Mutating a minibinder against a PadR family regulator

The target was a DNA-binding transcriptional regulator of the PadR family.

Target sequence: MDDLTEMLKGTLEGCVLEVISSEETYGYAITRRLNELGFADVVEGTVYTILLRLEKNGLVQVTKRPSEKGPPRKFYALNDAGREELAAFWAKWEYITARIDKLREGGR

Starting binder sequence: MSLAEFKRIFRKEFDKFLDTVDDVEDPDFVENFIDYLKKKRGQAFANFFVDNDLADFFDALYKEAREEARRSGGGGRGRARSRSRARQ

Predicted starting complex, target first:
């Protein structure tokens, strides 16, 4: 796992929520998007574990669409609960980063 | 169910599923396997996978399968499945 992925490990579910919020998408595309952003060690198994958890917790809607081969492709979009969870994630992220910045500034 | 028993069953189902696919590099491979697994073993088995954070285990199996397919010149496990199985 590269340094960026290791450092942000606890935030990966929030990152997945953010990718889904920008447009309805599917697991392979989510994985590629995260890889392109610098999460080079994030793989499909990890992303699908997160997607299963989001579905179990009622944070996403799933729609099946035709694919060129094989079964219909599952697409994920946030429902209202998912959007609330994403908003909460960003609030926590901003809180945490502000405190870390204070530490770097000689932080007392 | 023990973690060792789960992994044994999971690997067995992965190998069975792998024998049914045309292309292990298909963008939908992972999701199709998860759907297969849910149908074959039920939601409780899929929940065990999530609850025990077994993504690394699955990713190792999938990486191995993709590497094996590449070593076989693109004619690996995801090809000619009907013919291969009949000749076991």
């Amino acid at each position: 796992m590269d340094d960026l992925t290791e450092m942000l490990k606890g935030t990966l579910e929030g990152c997945v929520l953010e990718v889904i919020s920008s447009e309805e998408t599917y697991g392979y595309a989510i994985t590629r998007r995260l890889n392109e952003l610098g999460f080079a060690d994030v793989v499909e198994g990890t992303v699908y574990t997160i997607l299963l958890r989001l579905e179990k917790n009622g944070l996403v809607q799933v729609t099946k669409r035709p694919s060129e081969k094989g079964p219909p492709r599952k697409f994920y979009a946030l429902n209202d609960a998912g959007r609330e969870e994403l908003a909460a994630f960003w609030a926590k992220w901003e809180y945490i980063t502000a405190r870390i910045d204070k530490l770097r500034e000689g932080g007392r | 169910m023990s973690l060792a028993e789960f992994k044994r069953i999971f690997r067995k189902e992965f190998d069975k599923f792998l024998d049914t696919v045309d292309d292990v590099e298909d963008p939908d491979f992972v999701e199709n396997f998860i759907d297969y697994l849910k149908k074959k073993r039920g939601q409780a088995f899929a929940n065990f996978f999530v609850d025990n954070d077994l993504a690394d285990f699955f990713d190792a199996l999938y990486k191995e399968a993709r590497e094996e397919a590449r070593r076989s010149g693109g004619g690996g496990r995801g090809r000619a499945r009907s013919r291969s199985r009949a000749r076991q």

Binding was never measured; all structures and outcomes here came from computational prediction.

The first variant carried E31->Q in helix 2 of the binder, where the glutamate lay against target Y48 and K74 and hydrogen-bonded to target Y76. Its predicted affinity came out ahead of the starting design's. The glutamine gave up the Y76 bond but kept the packing, extended it to target R73, and hydrogen-bonded to the backbone of target P72 and K74. An amide can both donate and accept hydrogen bonds, which probably suited this stretch of backbone better than a carboxylate did. This variant became the baseline.

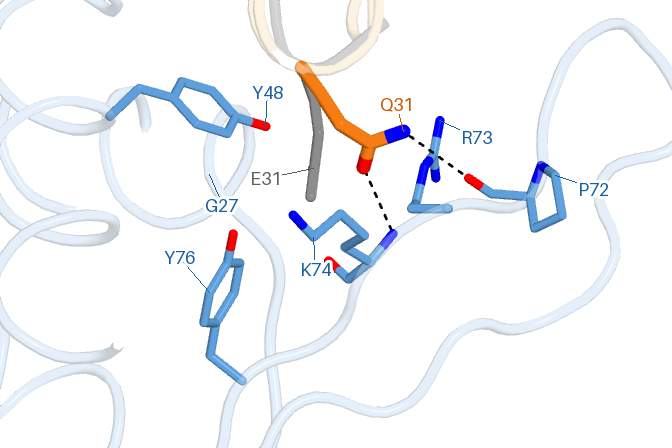
Binder E31->Q near target Y48, P72, R73, K74 and Y76, with the old side chain gray, the new one orange and target residues blue. Throughout, dashed lines are the polar contacts of just the one model drawn; the description keeps to bonds found in a majority of the models.

Next came V50->H in binder helix 3, replacing a valine that rested on target L52 and R53. Bearing this mutation, the binder was predicted to bind far less strongly than the baseline. No reliable placement on the target emerged, so there were no new contacts to inspect. A bulkier, polar ring may have been a poor match for the leucine and the aliphatic stem of the arginine.

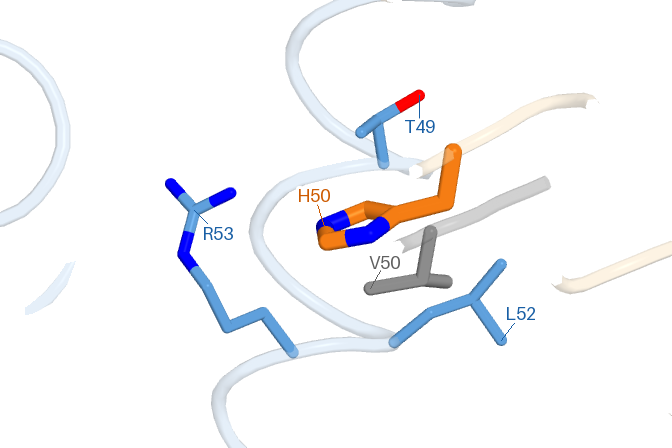
Binder V50->H beside target T49, L52 and R53.

P27->T and F58->Y were made together. Binder P27, in a loop, touched target Y28, while binder F58, in helix 4, lay over target G45. With this pair, the binder was expected to hold the target less avidly. Both new residues kept the same partners, but binder F49 lost its contact with target T49, and binder D59 its hydrogen bond to the backbone of target T46. A looser loop or the added tyrosine hydroxyl could have been responsible; the two could not be separated.

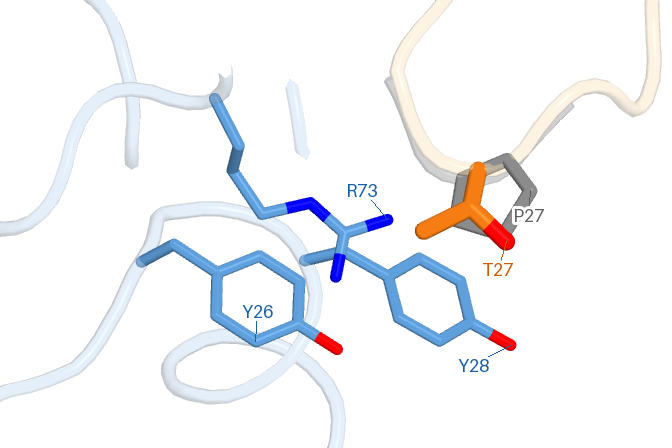
Binder P27->T with target Y26, Y28 and R73.

Q31->W put an indole in place of the binder glutamine that packed against target Y48, R73 and K74 and bonded to the P72 and K74 backbone. The modelled association seemed to deteriorate. Tryptophan retained the P72 bond and the packing on Y48 and K74, but lost the K74 backbone bond and the R73 contact. Binder I34 also came away from target L52, and the salt bridge from binder D35 to target K74 broke, suggesting that the large ring had nudged helix 2 out of position.

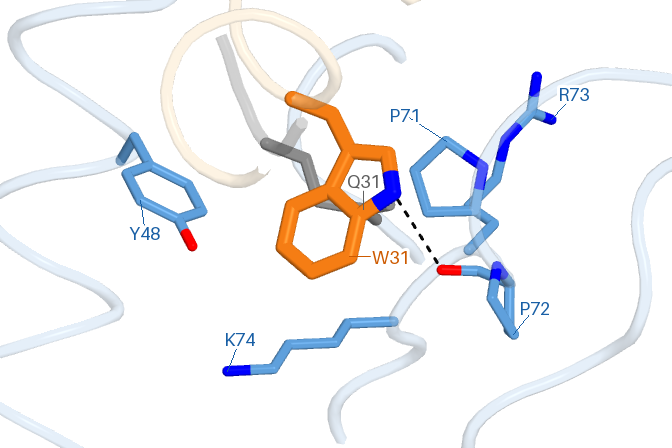
Binder Q31->W among target Y48, P71, P72, R73 and K74.

D28->E lengthened the helix 2 aspartate that formed a salt bridge with target R73. Incorporating it was predicted to reduce affinity sharply, and the complex could no longer be modelled with confidence. Since the charge was unchanged, the likelier cause was geometry. The shorter side chain may have been needed to meet the arginine, or to stabilize the beginning of its own helix, as aspartate often does.

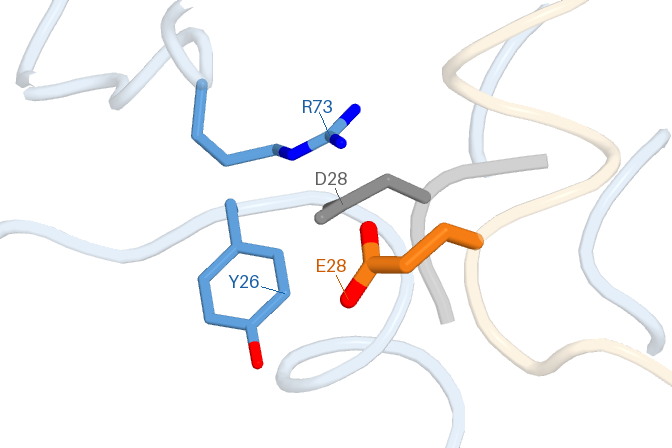
Binder D28->E next to target Y26 and R73.

V50->L offered a longer aliphatic side chain where the binder's valine met target L52 and R53. In the prediction, it seemed to hurt binding. The leucine stayed on L52 but exchanged R53 for target T49. Both residues are hydrophobic, so the difference presumably lay in how their shapes fitted this version of the interface.

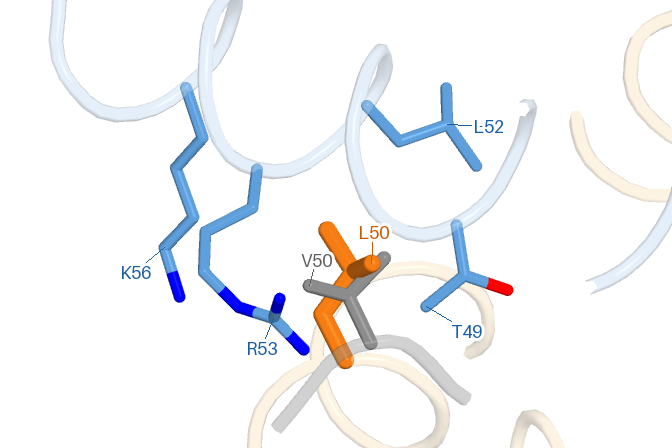
Binder V50->L with target T49, L52, R53 and K56.

D51->Y replaced the helix 3 aspartate that made a salt bridge with target K56. Set against the baseline, this variant's computed affinity came out behind. The tyrosine lay along K56 and hydrogen-bonded to it, while binder F49 lost touch with target T49. A neutral contact with the lysine apparently did not make up for the lost charge pair.

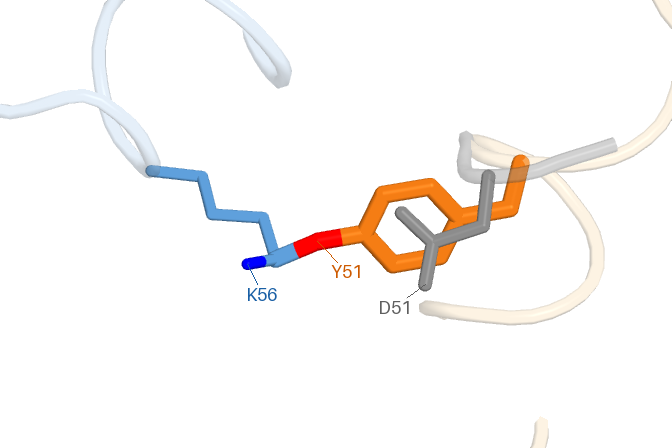
Binder D51->Y facing target K56.

In binder helix 4, A55->T enlarged an alanine that sat against target T46 and T49. With the threonine in place, the binder was modelled as binding less strongly. It touched the same two residues, but nearby binder D59 lost its hydrogen bond to the backbone of target G45. The branched side chain may have crowded a close approach between helices, and threonine is also a poorer helix former than alanine.

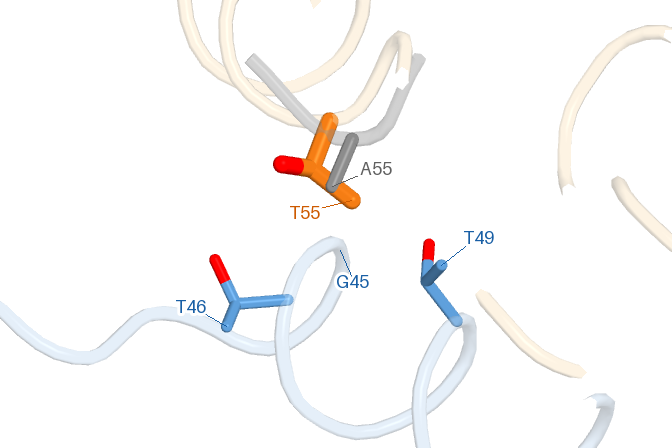
Binder A55->T against target G45, T46 and T49.

One turn further along, D59->N was made on a baseline that still carried only E31->Q. The binder aspartate contacted target V43 and G45, with hydrogen bonds to the backbone of G45 and T46 and to the T46 side chain. With asparagine, the binder was expected to bind far more avidly, and this became the new baseline. The packing and the T46 side-chain bond remained, while the backbone bonds disappeared, so the contacts alone did not explain the gain. Plausibly it helped to remove a negative charge that was costly to desolvate and lay near target E44.

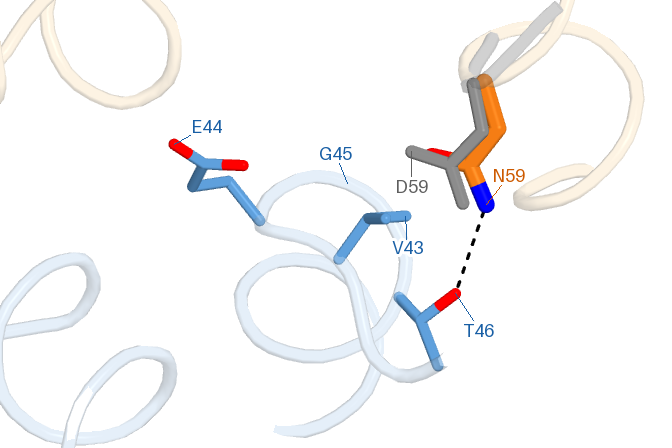
Binder D59->N alongside target V43, E44, G45 and T46.

V50->I and N59->K were then combined, changing the binder valine on target L52 and R53 and the asparagine on target V43, G45 and T46. The predicted association seemed to deteriorate severely, leaving no trustworthy bound arrangement. Lysine may have been too long to reproduce the asparagine's hydrogen bond, but position 50 had already been sensitive to larger residues, and either mutation could have done the damage.

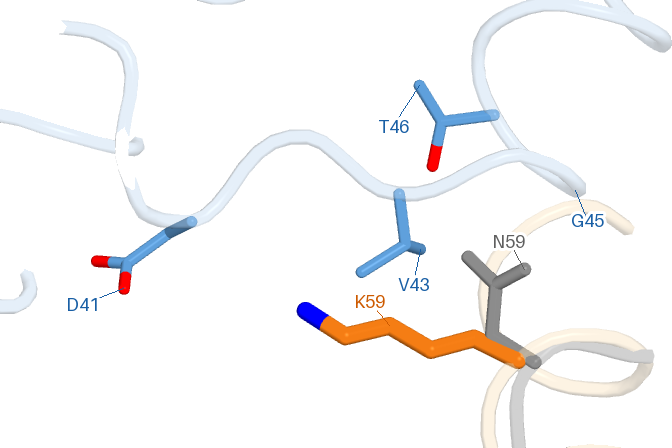
Binder N59->K, with the variant laid onto the earlier design's pose, near target D41, V43, G45 and T46.

V50->L was tried again, now with N59 present and the binder valine still on target L52 and R53. Incorporating it was predicted to leave affinity about the same, and the baseline kept valine. This time the leucine reached target T49 while holding both L52 and R53, and its backbone hydrogen-bonded to R53. Retaining the arginine may explain why a mutation that had been costly in one background was tolerated in another.

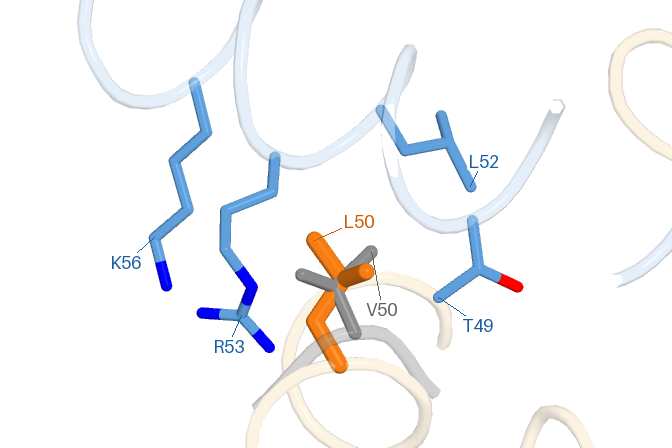
Binder V50->L amid target T49, L52, R53 and K56.

I34->M and K38->L altered binder helix 2 together. The isoleucine packed against target Y48 and L52, and the lysine sat near the similarly charged target K74. The pair looked neutral for predicted binding and was not kept. Neither new side chain made a lasting contact with the target. Relief of repulsion might have offset the lost packing, or both effects might simply have been small.

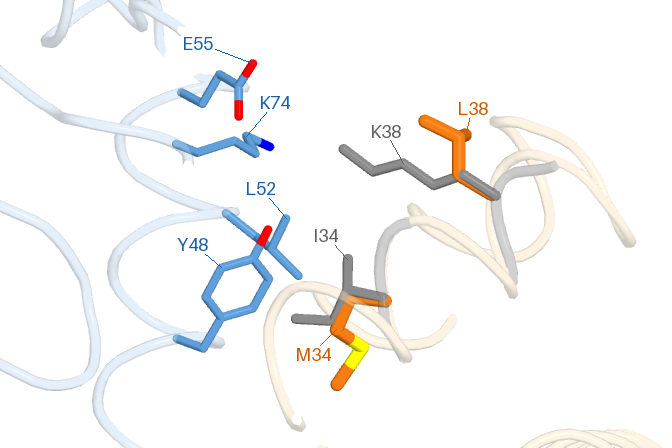
Binder I34->M and K38->L with target Y48, L52, E55 and K74.

F49->I removed the aromatic ring in binder helix 3 that leaned on target T49. The variant's predicted affinity fell behind that of the baseline. Isoleucine only grazed target T49 and L52, and binder I34 lost its contact with target Y48. Binder N59 gained bonds to the backbone of target G45 and T46, and binder Y62 reached target E44, but these did not compensate. The shorter side chain probably could not fill the space that the ring had occupied.

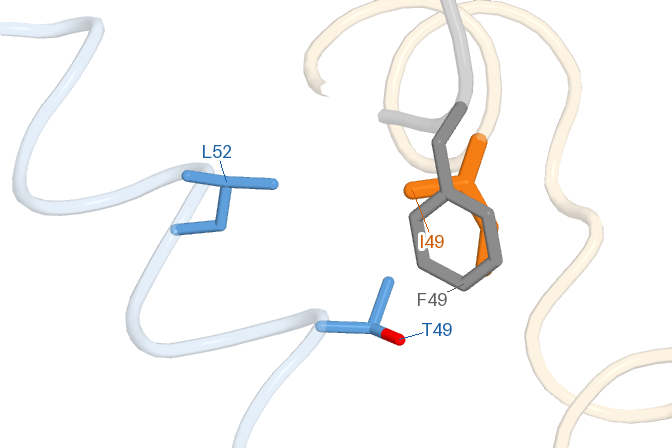
Binder F49->I beside target T49 and L52.

F58->H changed the binder phenylalanine that covered target G45. Bearing histidine, the binder was computed to bind much less strongly. The new ring still lay on G45, and binder N59 even gained a bond to that glycine's backbone, so the contacts gave no clear explanation. Glycine leaves a flat, exposed patch on a helix, and a broad nonpolar ring may have covered it better than a smaller, polar one.

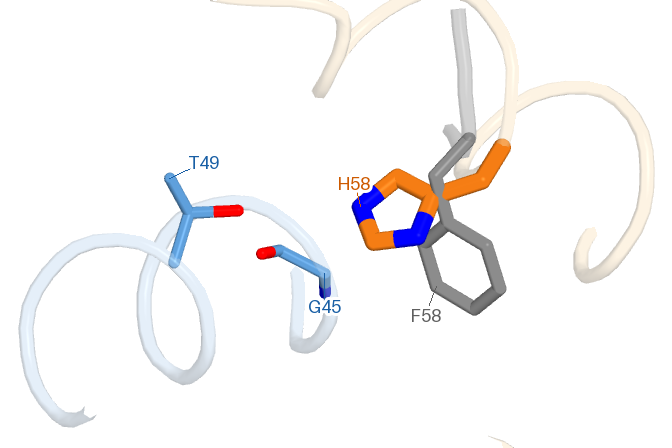
Binder F58->H near target G45 and T49.

A46->I and F49->Y came together in binder helix 3, where the alanine had no consistent target contact and the phenylalanine touched target T49. With both, the binder was expected to bind more avidly, and they were carried into the baseline. I46 reached target L52, while Y49 packed against target T49 and L52 and hydrogen-bonded to the threonine. Fuller burial of the leucine and the added polar bond were both plausible contributors, though neither mutation was tested alone.

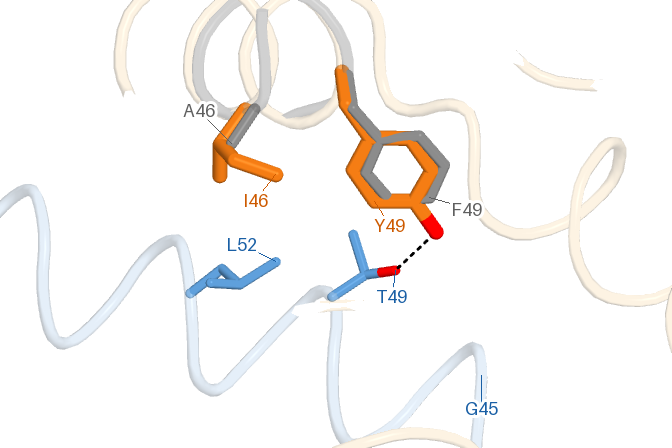
Binder F49->Y and A46->I with target G45, T49 and L52.

K38->M removed the positive charge that binder helix 2 held close to target K74. The modelled association seemed to hold, and the baseline stayed as it was. Methionine found no stable partner on the target. Taken with the earlier variant containing leucine here, this suggested that repulsion between the two lysines cost little.

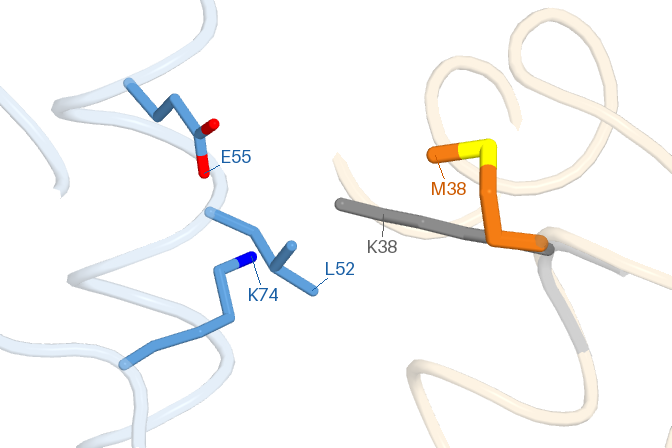
Binder K38->M near target L52, E55 and K74.

The best design overall carried E31->Q, A46->I, F49->Y and D59->N. It was predicted to bind far better than the starting design, and its interface was modelled with confidence.

Final binder sequence: MSLAEFKRIFRKEFDKFLDTVDDVEDPDFVQNFIDYLKKKRGQAFINFYVDNDLADFFNALYKEAREEARRSGGGGRGRARSRSRARQ

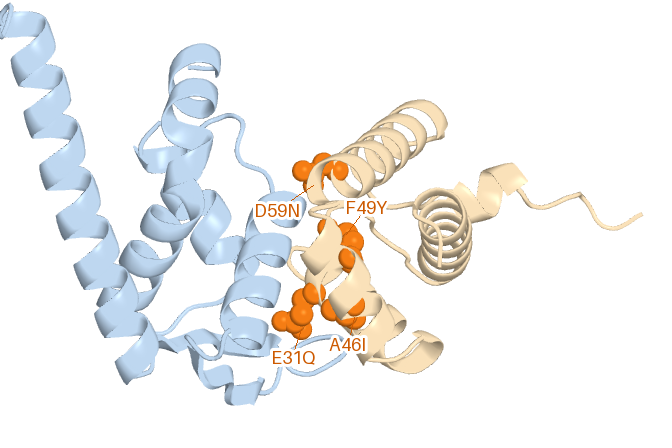
The whole final complex, with the target pale blue, the binder pale orange and side chains that differ from the start as orange spheres.

For this target, the predictions favored neutral amides at two polar sites: binder Q31 against the backbone of target P72 and K74, and binder N59 beside target V43, G45 and T46. Each outperformed the corresponding acid, by a large margin at position 59. Aspartate was favored where it met a positive charge, with binder D28 on target R73 and binder D51 on target K56. The final model also paired binder D35 with target K74 and binder D53 with target R53, although neither position was varied.

Between the polar sites, the predictions favored closely fitted, largely nonpolar packing. Binder I34, I46, Y49 and V50 gathered around target L52, with the tyrosine also bonding to target T49. A small residue suited binder position 55, and phenylalanine at 58 suited target G45. The changes to avoid were histidine at binder positions 50 and 58, a longer acid at 28, tryptophan at 31, isoleucine in place of the ring at 49, tyrosine at 51 and threonine at 55. Enlarging binder V50 never improved predicted binding, and neither did removing the charge of binder K38.